# Fitting a minibinder to a PHP domain protein

A surface made mostly of loops is an awkward thing to grip. This site, on a PHP domain-containing protein from a Candidatus Lokiarchaeota archaeon, mixes greasy side chains with charges of both signs and exposed backbone. A binder has to cover the nonpolar parts while giving polar groups partners as good as the water it displaces.

Target sequence: MSSKNAKNKKSIKSMIFDLHLHLEGRSPCSILSQNQLIDKISPKLDGICITDHNIIKPIKKFYMFNIKVFFGVEIWSELGDILAYGINILPSKNSNAKQIIDFVHKHNGVAIAAHPFSNRHVAFGDKVYEYDFDAIEINGAISNNANKLAEQAAKNMEIPLIGGSDAHSVNQLNSIGTKFKIKIRRIEDIVKAIKLGKCEVIGINKKDTH

The starting minibinder, 63 residues long: VKKFDPPPLKLEVRGVLMMINELGSPELLRRHEAAVASGDAEEYKAVLRETKLGMLAKMAAED

Predicted starting complex, target first:
Amino acid sequence: MSSKNAKNKKSIKSMIFDLHLHLEGRSPCSILSQNQLIDKISPKLDGICITDHNIIKPIKKFYMFNIKVFFGVEIWSELGDILAYGINILPSKNSNAKQIIDFVHKHNGVAIAAHPFSNRHVAFGDKVYEYDFDAIEINGAISNNANKLAEQAAKNMEIPLIGGSDAHSVNQLNSIGTKFKIKIRRIEDIVKAIKLGKCEVIGINKKDTH
Amino acid sequence: VKKFDPPPLKLEVRGVLMMINELGSPELLRRHEAAVASGDAEEYKAVLRETKLGMLAKMAAED
């Protein structure tokens, strides 16, 4: 018992990111302001990816103390929302789910099924098995049962899980993140980590459900 | 009829409503209100899907 304290190296070689959040003024359904994000982000996080709907353009001169800030996107499709990382242009607005995923891969990115079993989002459901996703999301804003189905899908498809809060307000911030087992300096390192499965879901400040 | 789990947050319902208003669709508005009131998850998702696709088509047309 007393020998366990030397092994508590959780952040020495690993970095923890929230990969899924939305900002007011960029995502139509978000009321999370930039100032609230700066003010309330947990110091347990090493970074974030801002993933607004169909917007990948970075916010000019947006900085956070000791927090890496990258930009991805949550792309709408006819079958469900698709998270994409490591691209800097978007596919045609007329693209279907397969065309979106193919486009992301052509541009050296990763495509993730966002909250695939949610019953309140446009979500792939069982169709998630039919597409070449690089990972499945565990989402901080949906039920444990929906997330359990996502875990089962990732296992069956033999692809990794990533975690994101899906925060649209300050109250949703700091729920679930992704722990990376490699150094993250650039968005391409996130892409590499996901492709290699060097990532796992981690709870941040999740409270009891009471 | 499959119900919500969990129900959509008020901010999410408002966000969908803002997009429906941008599209100017009385039919989507009626369907959205009915789905929210009844808790019909499948109809809510159908309305959301149509709303998002409409927004994408509008954005594609605007250069």

Nothing here is measured: all structures and outcomes are computational predictions. Each variant is compared with the parent, the best design so far, and substitutions always refer to the binder.

## D5T, L48A and R49K

What do three smaller side chains do?

Result: The combination is predicted to be deleterious. In the parent, D5's backbone hydrogen-bonds to target N119. On helix 3, L48 rests against target H121 and V122, and R49 bonds to the target's E78 backbone. The variant has no reliable pose, so any of the three could be responsible.

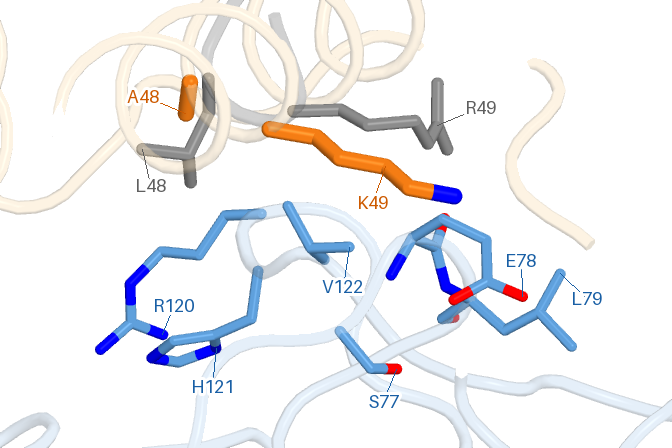
R49K and L48A overlaid on the parent's pose near target E78, H121 and V122, with old side chains gray, new ones orange and target residues blue. Only one of the repeated predictions is pictured each time, with dashes for its possible hydrogen bonds; the description keeps to bonds found in a majority of the models.

## P6H, E12Q and G15K

How do changes to the opening loop and helix 1 fare?

Result: Together they are predicted to be deleterious. The parent's P6 lies against target I142 and S143, E12 forms a salt bridge with target R120, and G15 grazes target P28 and C29. Neutralizing E12 may hurt, but the variant's placement is uncertain.

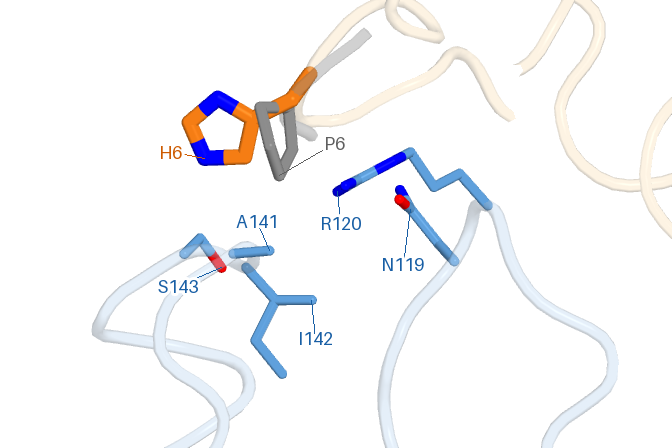
P6H overlaid on the parent's pose, near target R120, I142 and S143.

## D5N and R49T

What if two charges become neutral?

Result: The prediction is deleterious. Threonine is probably too short to replace R49's bond to the target's E78 backbone, though no dependable pose confirms this.

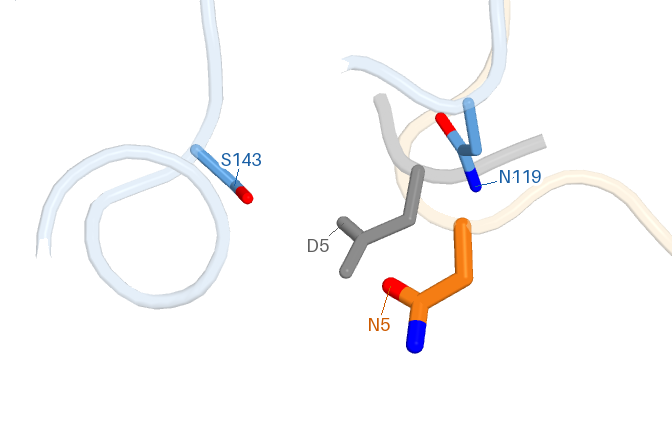
D5N beside target N119 and S143.

## D5N

And the asparagine by itself?

Result: D5N is predicted to be neutral, and the parent stays. The pose is uncertain, so the backbone bond to target N119 cannot be checked, but the comparison points to R49T as the previous variant's liability.

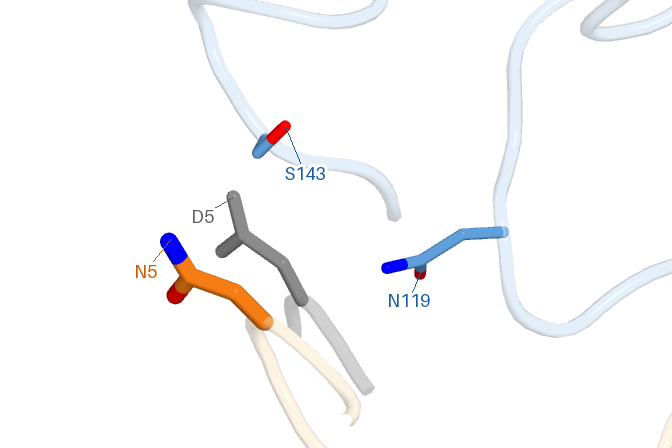
D5N with target N119 and S143.

## D5S and E12T

Can hydroxyls stand in for two acids?

Result: This pair is predicted to be deleterious. Threonine cannot make E12's salt bridge to target R120, a plausible cost, but the pose is unreliable and D5S may contribute.

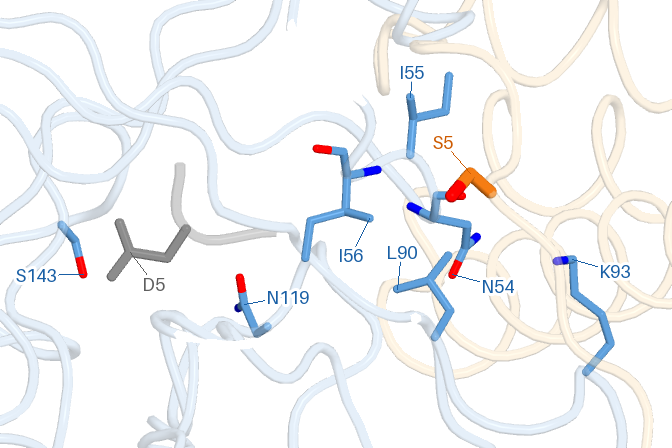
D5S overlaid on the parent's pose, with target residues including N119 and S143.

## K45R

Does the kind of positive charge matter on helix 3?

Result: K45R is predicted to be strongly beneficial and becomes the parent. Lysine lies against target N119, R120 and H121. Arginine keeps the first two contacts and hydrogen-bonds to the backbone of target H121 and A123. Its broad guanidinium group can donate in several directions, which likely suits this loop's carbonyls.

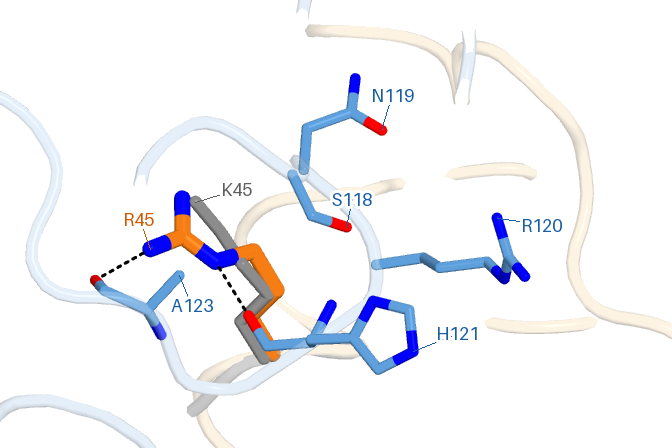
K45R among target N119, R120, H121 and A123.

## R45E

What happens when that charge is reversed?

Result: A strongly deleterious effect is predicted, with no trustworthy pose. Glutamate cannot donate hydrogen bonds to carbonyls, consistent with this position needing a donor.

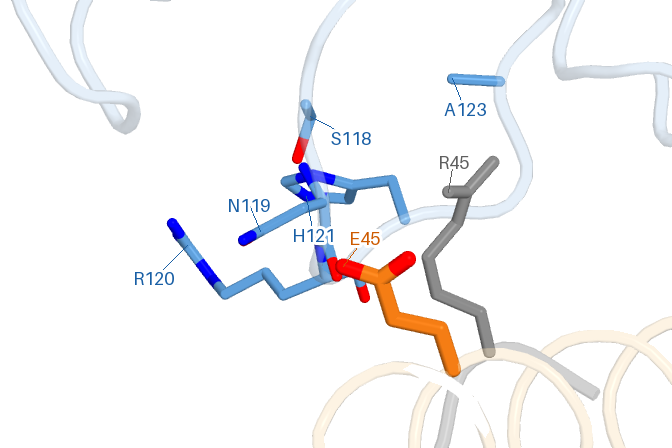
R45E overlaid on the parent's pose, near target N119, H121 and A123.

## D5E

How much does one extra methylene matter?

Result: D5E is predicted to be strongly deleterious. In this parent, D5 hydrogen-bonds to target S143 as well as N119. Since similarly sized asparagine was tolerated earlier, length may matter more than charge, although the variant cannot be placed confidently.

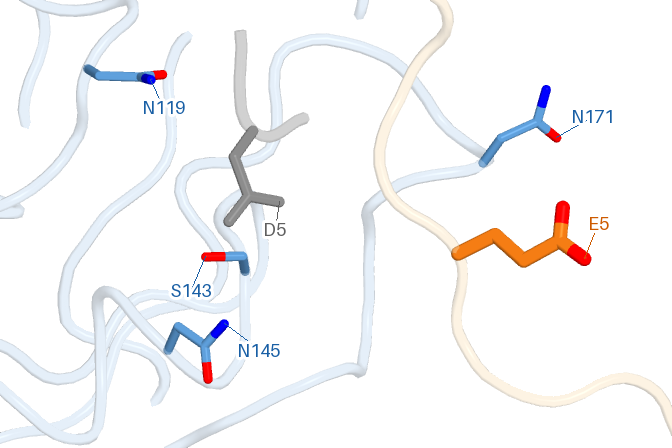
D5E overlaid on the parent's pose, near target N119 and S143.

## G15S and K52R

What comes of enlarging one residue on each contacting helix?

Result: The pair is predicted to be beneficial and is carried forward. S15 settles against target C29, which glycine only brushed. R52 retains lysine's packing on target W76 and V122 and its salt bridge to target D81, adding a bond to the target's S77 backbone. Nearby, L56 gains contacts while R45 and L48 lose some. Either substitution could drive the gain.

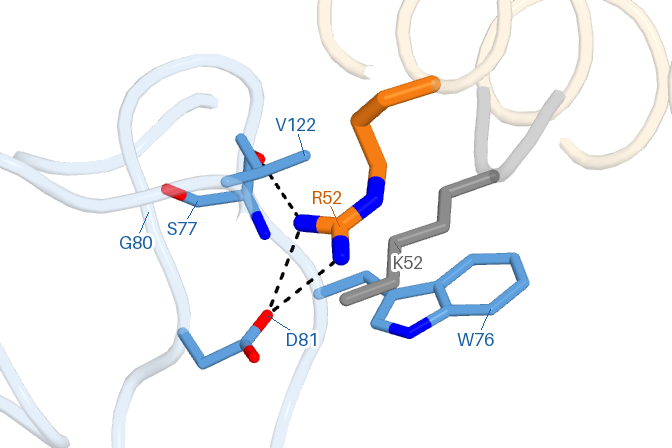
K52R among target W76, S77, D81 and V122.

## P6D, S15F and L48R

How does the binder take an acid, an aromatic ring and a base?

Result: The trio is predicted to be beneficial, giving a new parent. Where proline touched only target I142, D6 adds a salt bridge to target R120, plus packing and a backbone bond at target S143. F15 extends serine's contact across target P28, C29 and W76, a nonpolar patch suited to a ring. R48 trades leucine's packing on target H121 for a bond to the target's R120 backbone. Their individual contributions are unresolved.

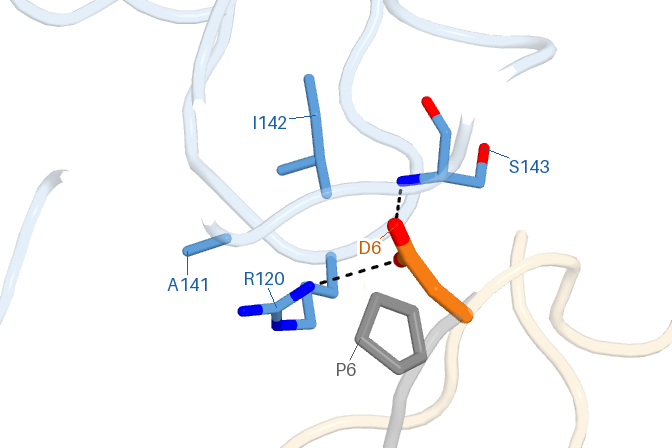
P6D beside target R120, I142 and S143.

## D5A, F15Y and R52M

What about removing two charges and adding a hydroxyl?

Result: These are predicted to be strongly deleterious. Alanine cannot make D5's bond to target S143, methionine cannot pair with target D81, and tyrosine brings a polar group to F15's greasy patch. Without a credible pose, each remains a suspect.

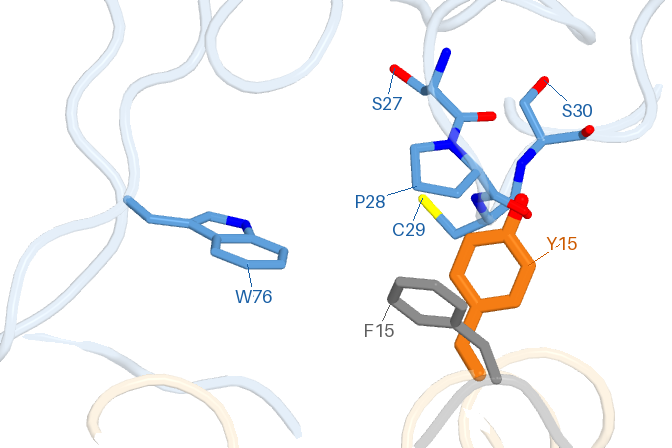
F15Y overlaid on the parent's pose, near target P28, C29 and W76.

## E12D, R49Y and A60S

What does a shorter acid do alongside tyrosine and serine?

Result: The set is predicted to be neutral and is not kept. D12 preserves the salt bridge to target R120 but loses packing there. R49 bonds to the backbone of target L79 and A123 in this parent; tyrosine keeps the A123 bond and leans on target L79 and V122. S60, like alanine, touches target N94. The main interactions survive, perhaps explaining the tie.

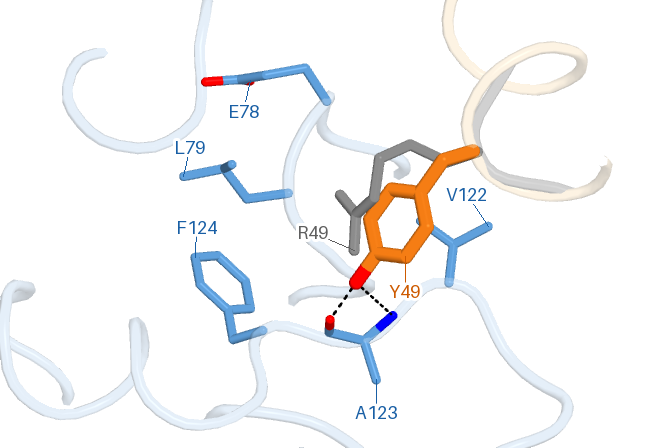
R49Y among target L79, V122 and A123.

## D6H, R49V and R52I

Can histidine and branched hydrocarbons replace three charged residues?

Result: The predicted effect is strongly deleterious. The substitutions remove the groups that form salt bridges with target R120 and D81, along with both arginines' donors to the target backbone. That is a likely explanation, though the pose is uncertain.

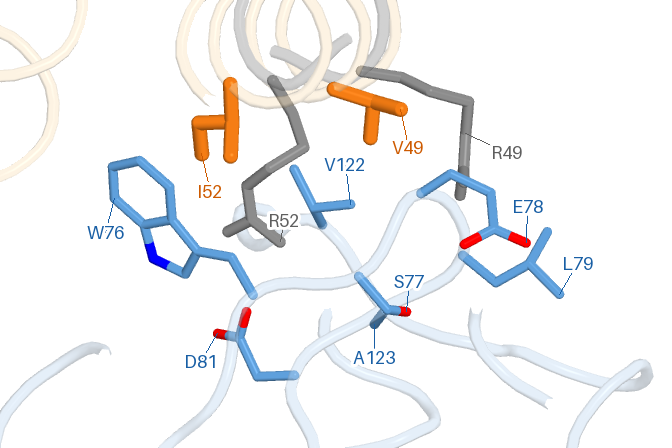
R52I and R49V overlaid on the parent's pose, near target W76, S77, D81 and A123.

## M59R

What does arginine do late in helix 3?

Result: M59R is predicted to be neutral, leaving the parent in place. Arginine keeps methionine's contact with target W76 and adds target N54 and K93. Repulsion from the positive K93 may cancel the extra packing.

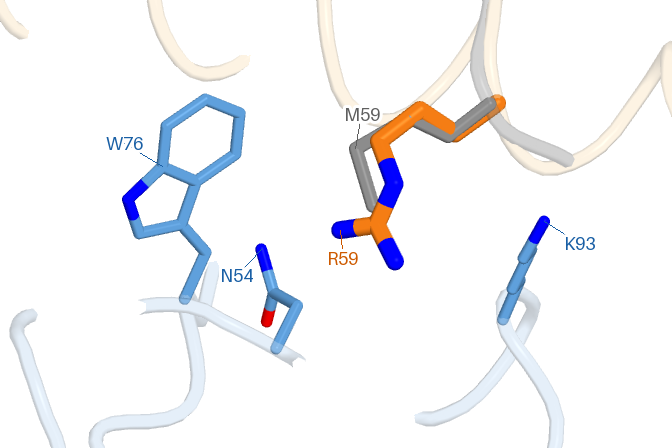
M59R near target N54, W76 and K93.

## E12N and A60L

How do an amide at 12 and more bulk at 60 fare?

Result: They are predicted to be strongly deleterious, and no reliable pose emerges. Asparagine gives up the charge pairing with target R120, while leucine may crowd target N94, which A60 touches. Every variant that neutralizes position 12 fares worse, though none tests that alone.

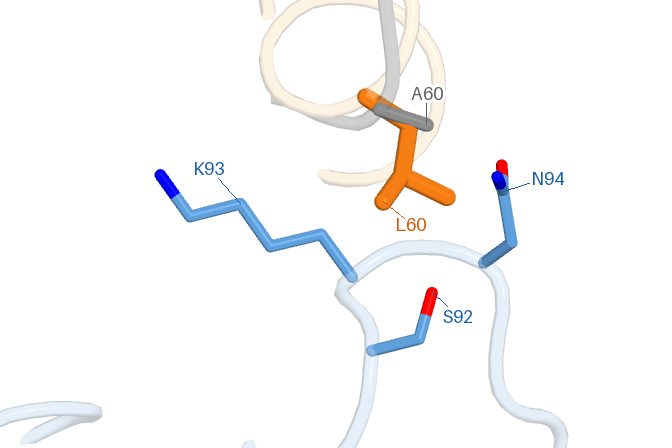
A60L overlaid on the parent's pose, near target S92, K93 and N94.

## F4L, D6Q and L9T

What follows from three substitutions in the opening loop?

Result: The combination is predicted to be beneficial and is adopted. L4 rests on target N119, which phenylalanine only skimmed. Q6 replaces the salt bridge to target R120 with a hydrogen bond and keeps the contacts with target I142 and S143. T9 loses leucine's glancing contacts. A better-seated loop is possible, but the contacts do not clearly explain the gain.

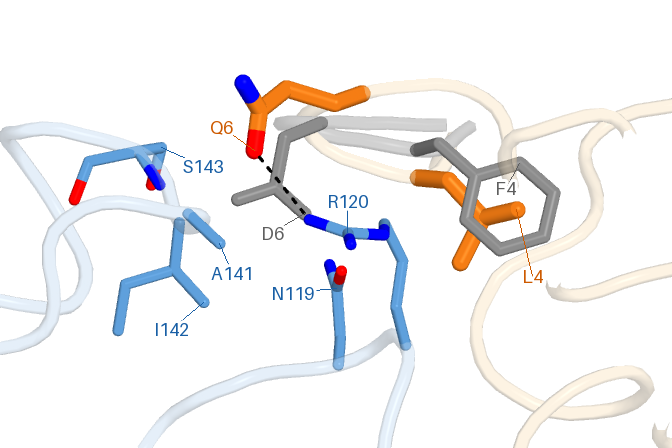
D6Q and F4L near target N119, R120, I142 and S143.

## The final design

This last variant is the best overall and is predicted to be far better than the start. It carries F4L, P6Q, L9T, G15F, K45R, L48R and K52R.

Final sequence: VKKLDQPPTKLEVRFVLMMINELGSPELLRRHEAAVASGDAEEYRAVRRETRLGMLAKMAAED

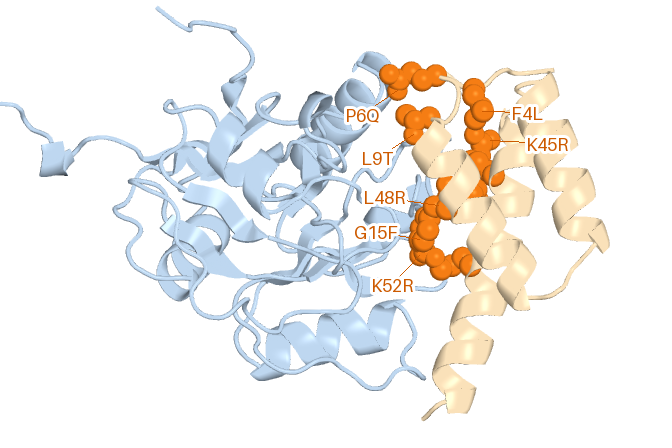
The final complex, with the target pale blue, the binder pale orange and side chains changed from the start as orange spheres.

## What this target wants

The predictions favor long hydrogen-bond donors on helix 3. Arginines at 48, 49 and 52 reach the target backbone, and R52 also pairs with target D81. Arginine at 45 has the clearest support from a single substitution, although its backbone bonds do not persist in the final model.

Around target W76, the models favor nonpolar cover from F15, M19, M55, L56 and M59. For target R120, they favor an acid at 12 and a hydrogen-bonding partner, glutamine or aspartate, at 6. Position 5 appears to suit a short polar side chain.

The predictions argue against glutamate at 5 or 45. With less certainty, since the substitutions come in groups, they also disfavor neutralizing 12, putting short branched residues at 49, or replacing R52 with a nonpolar side chain.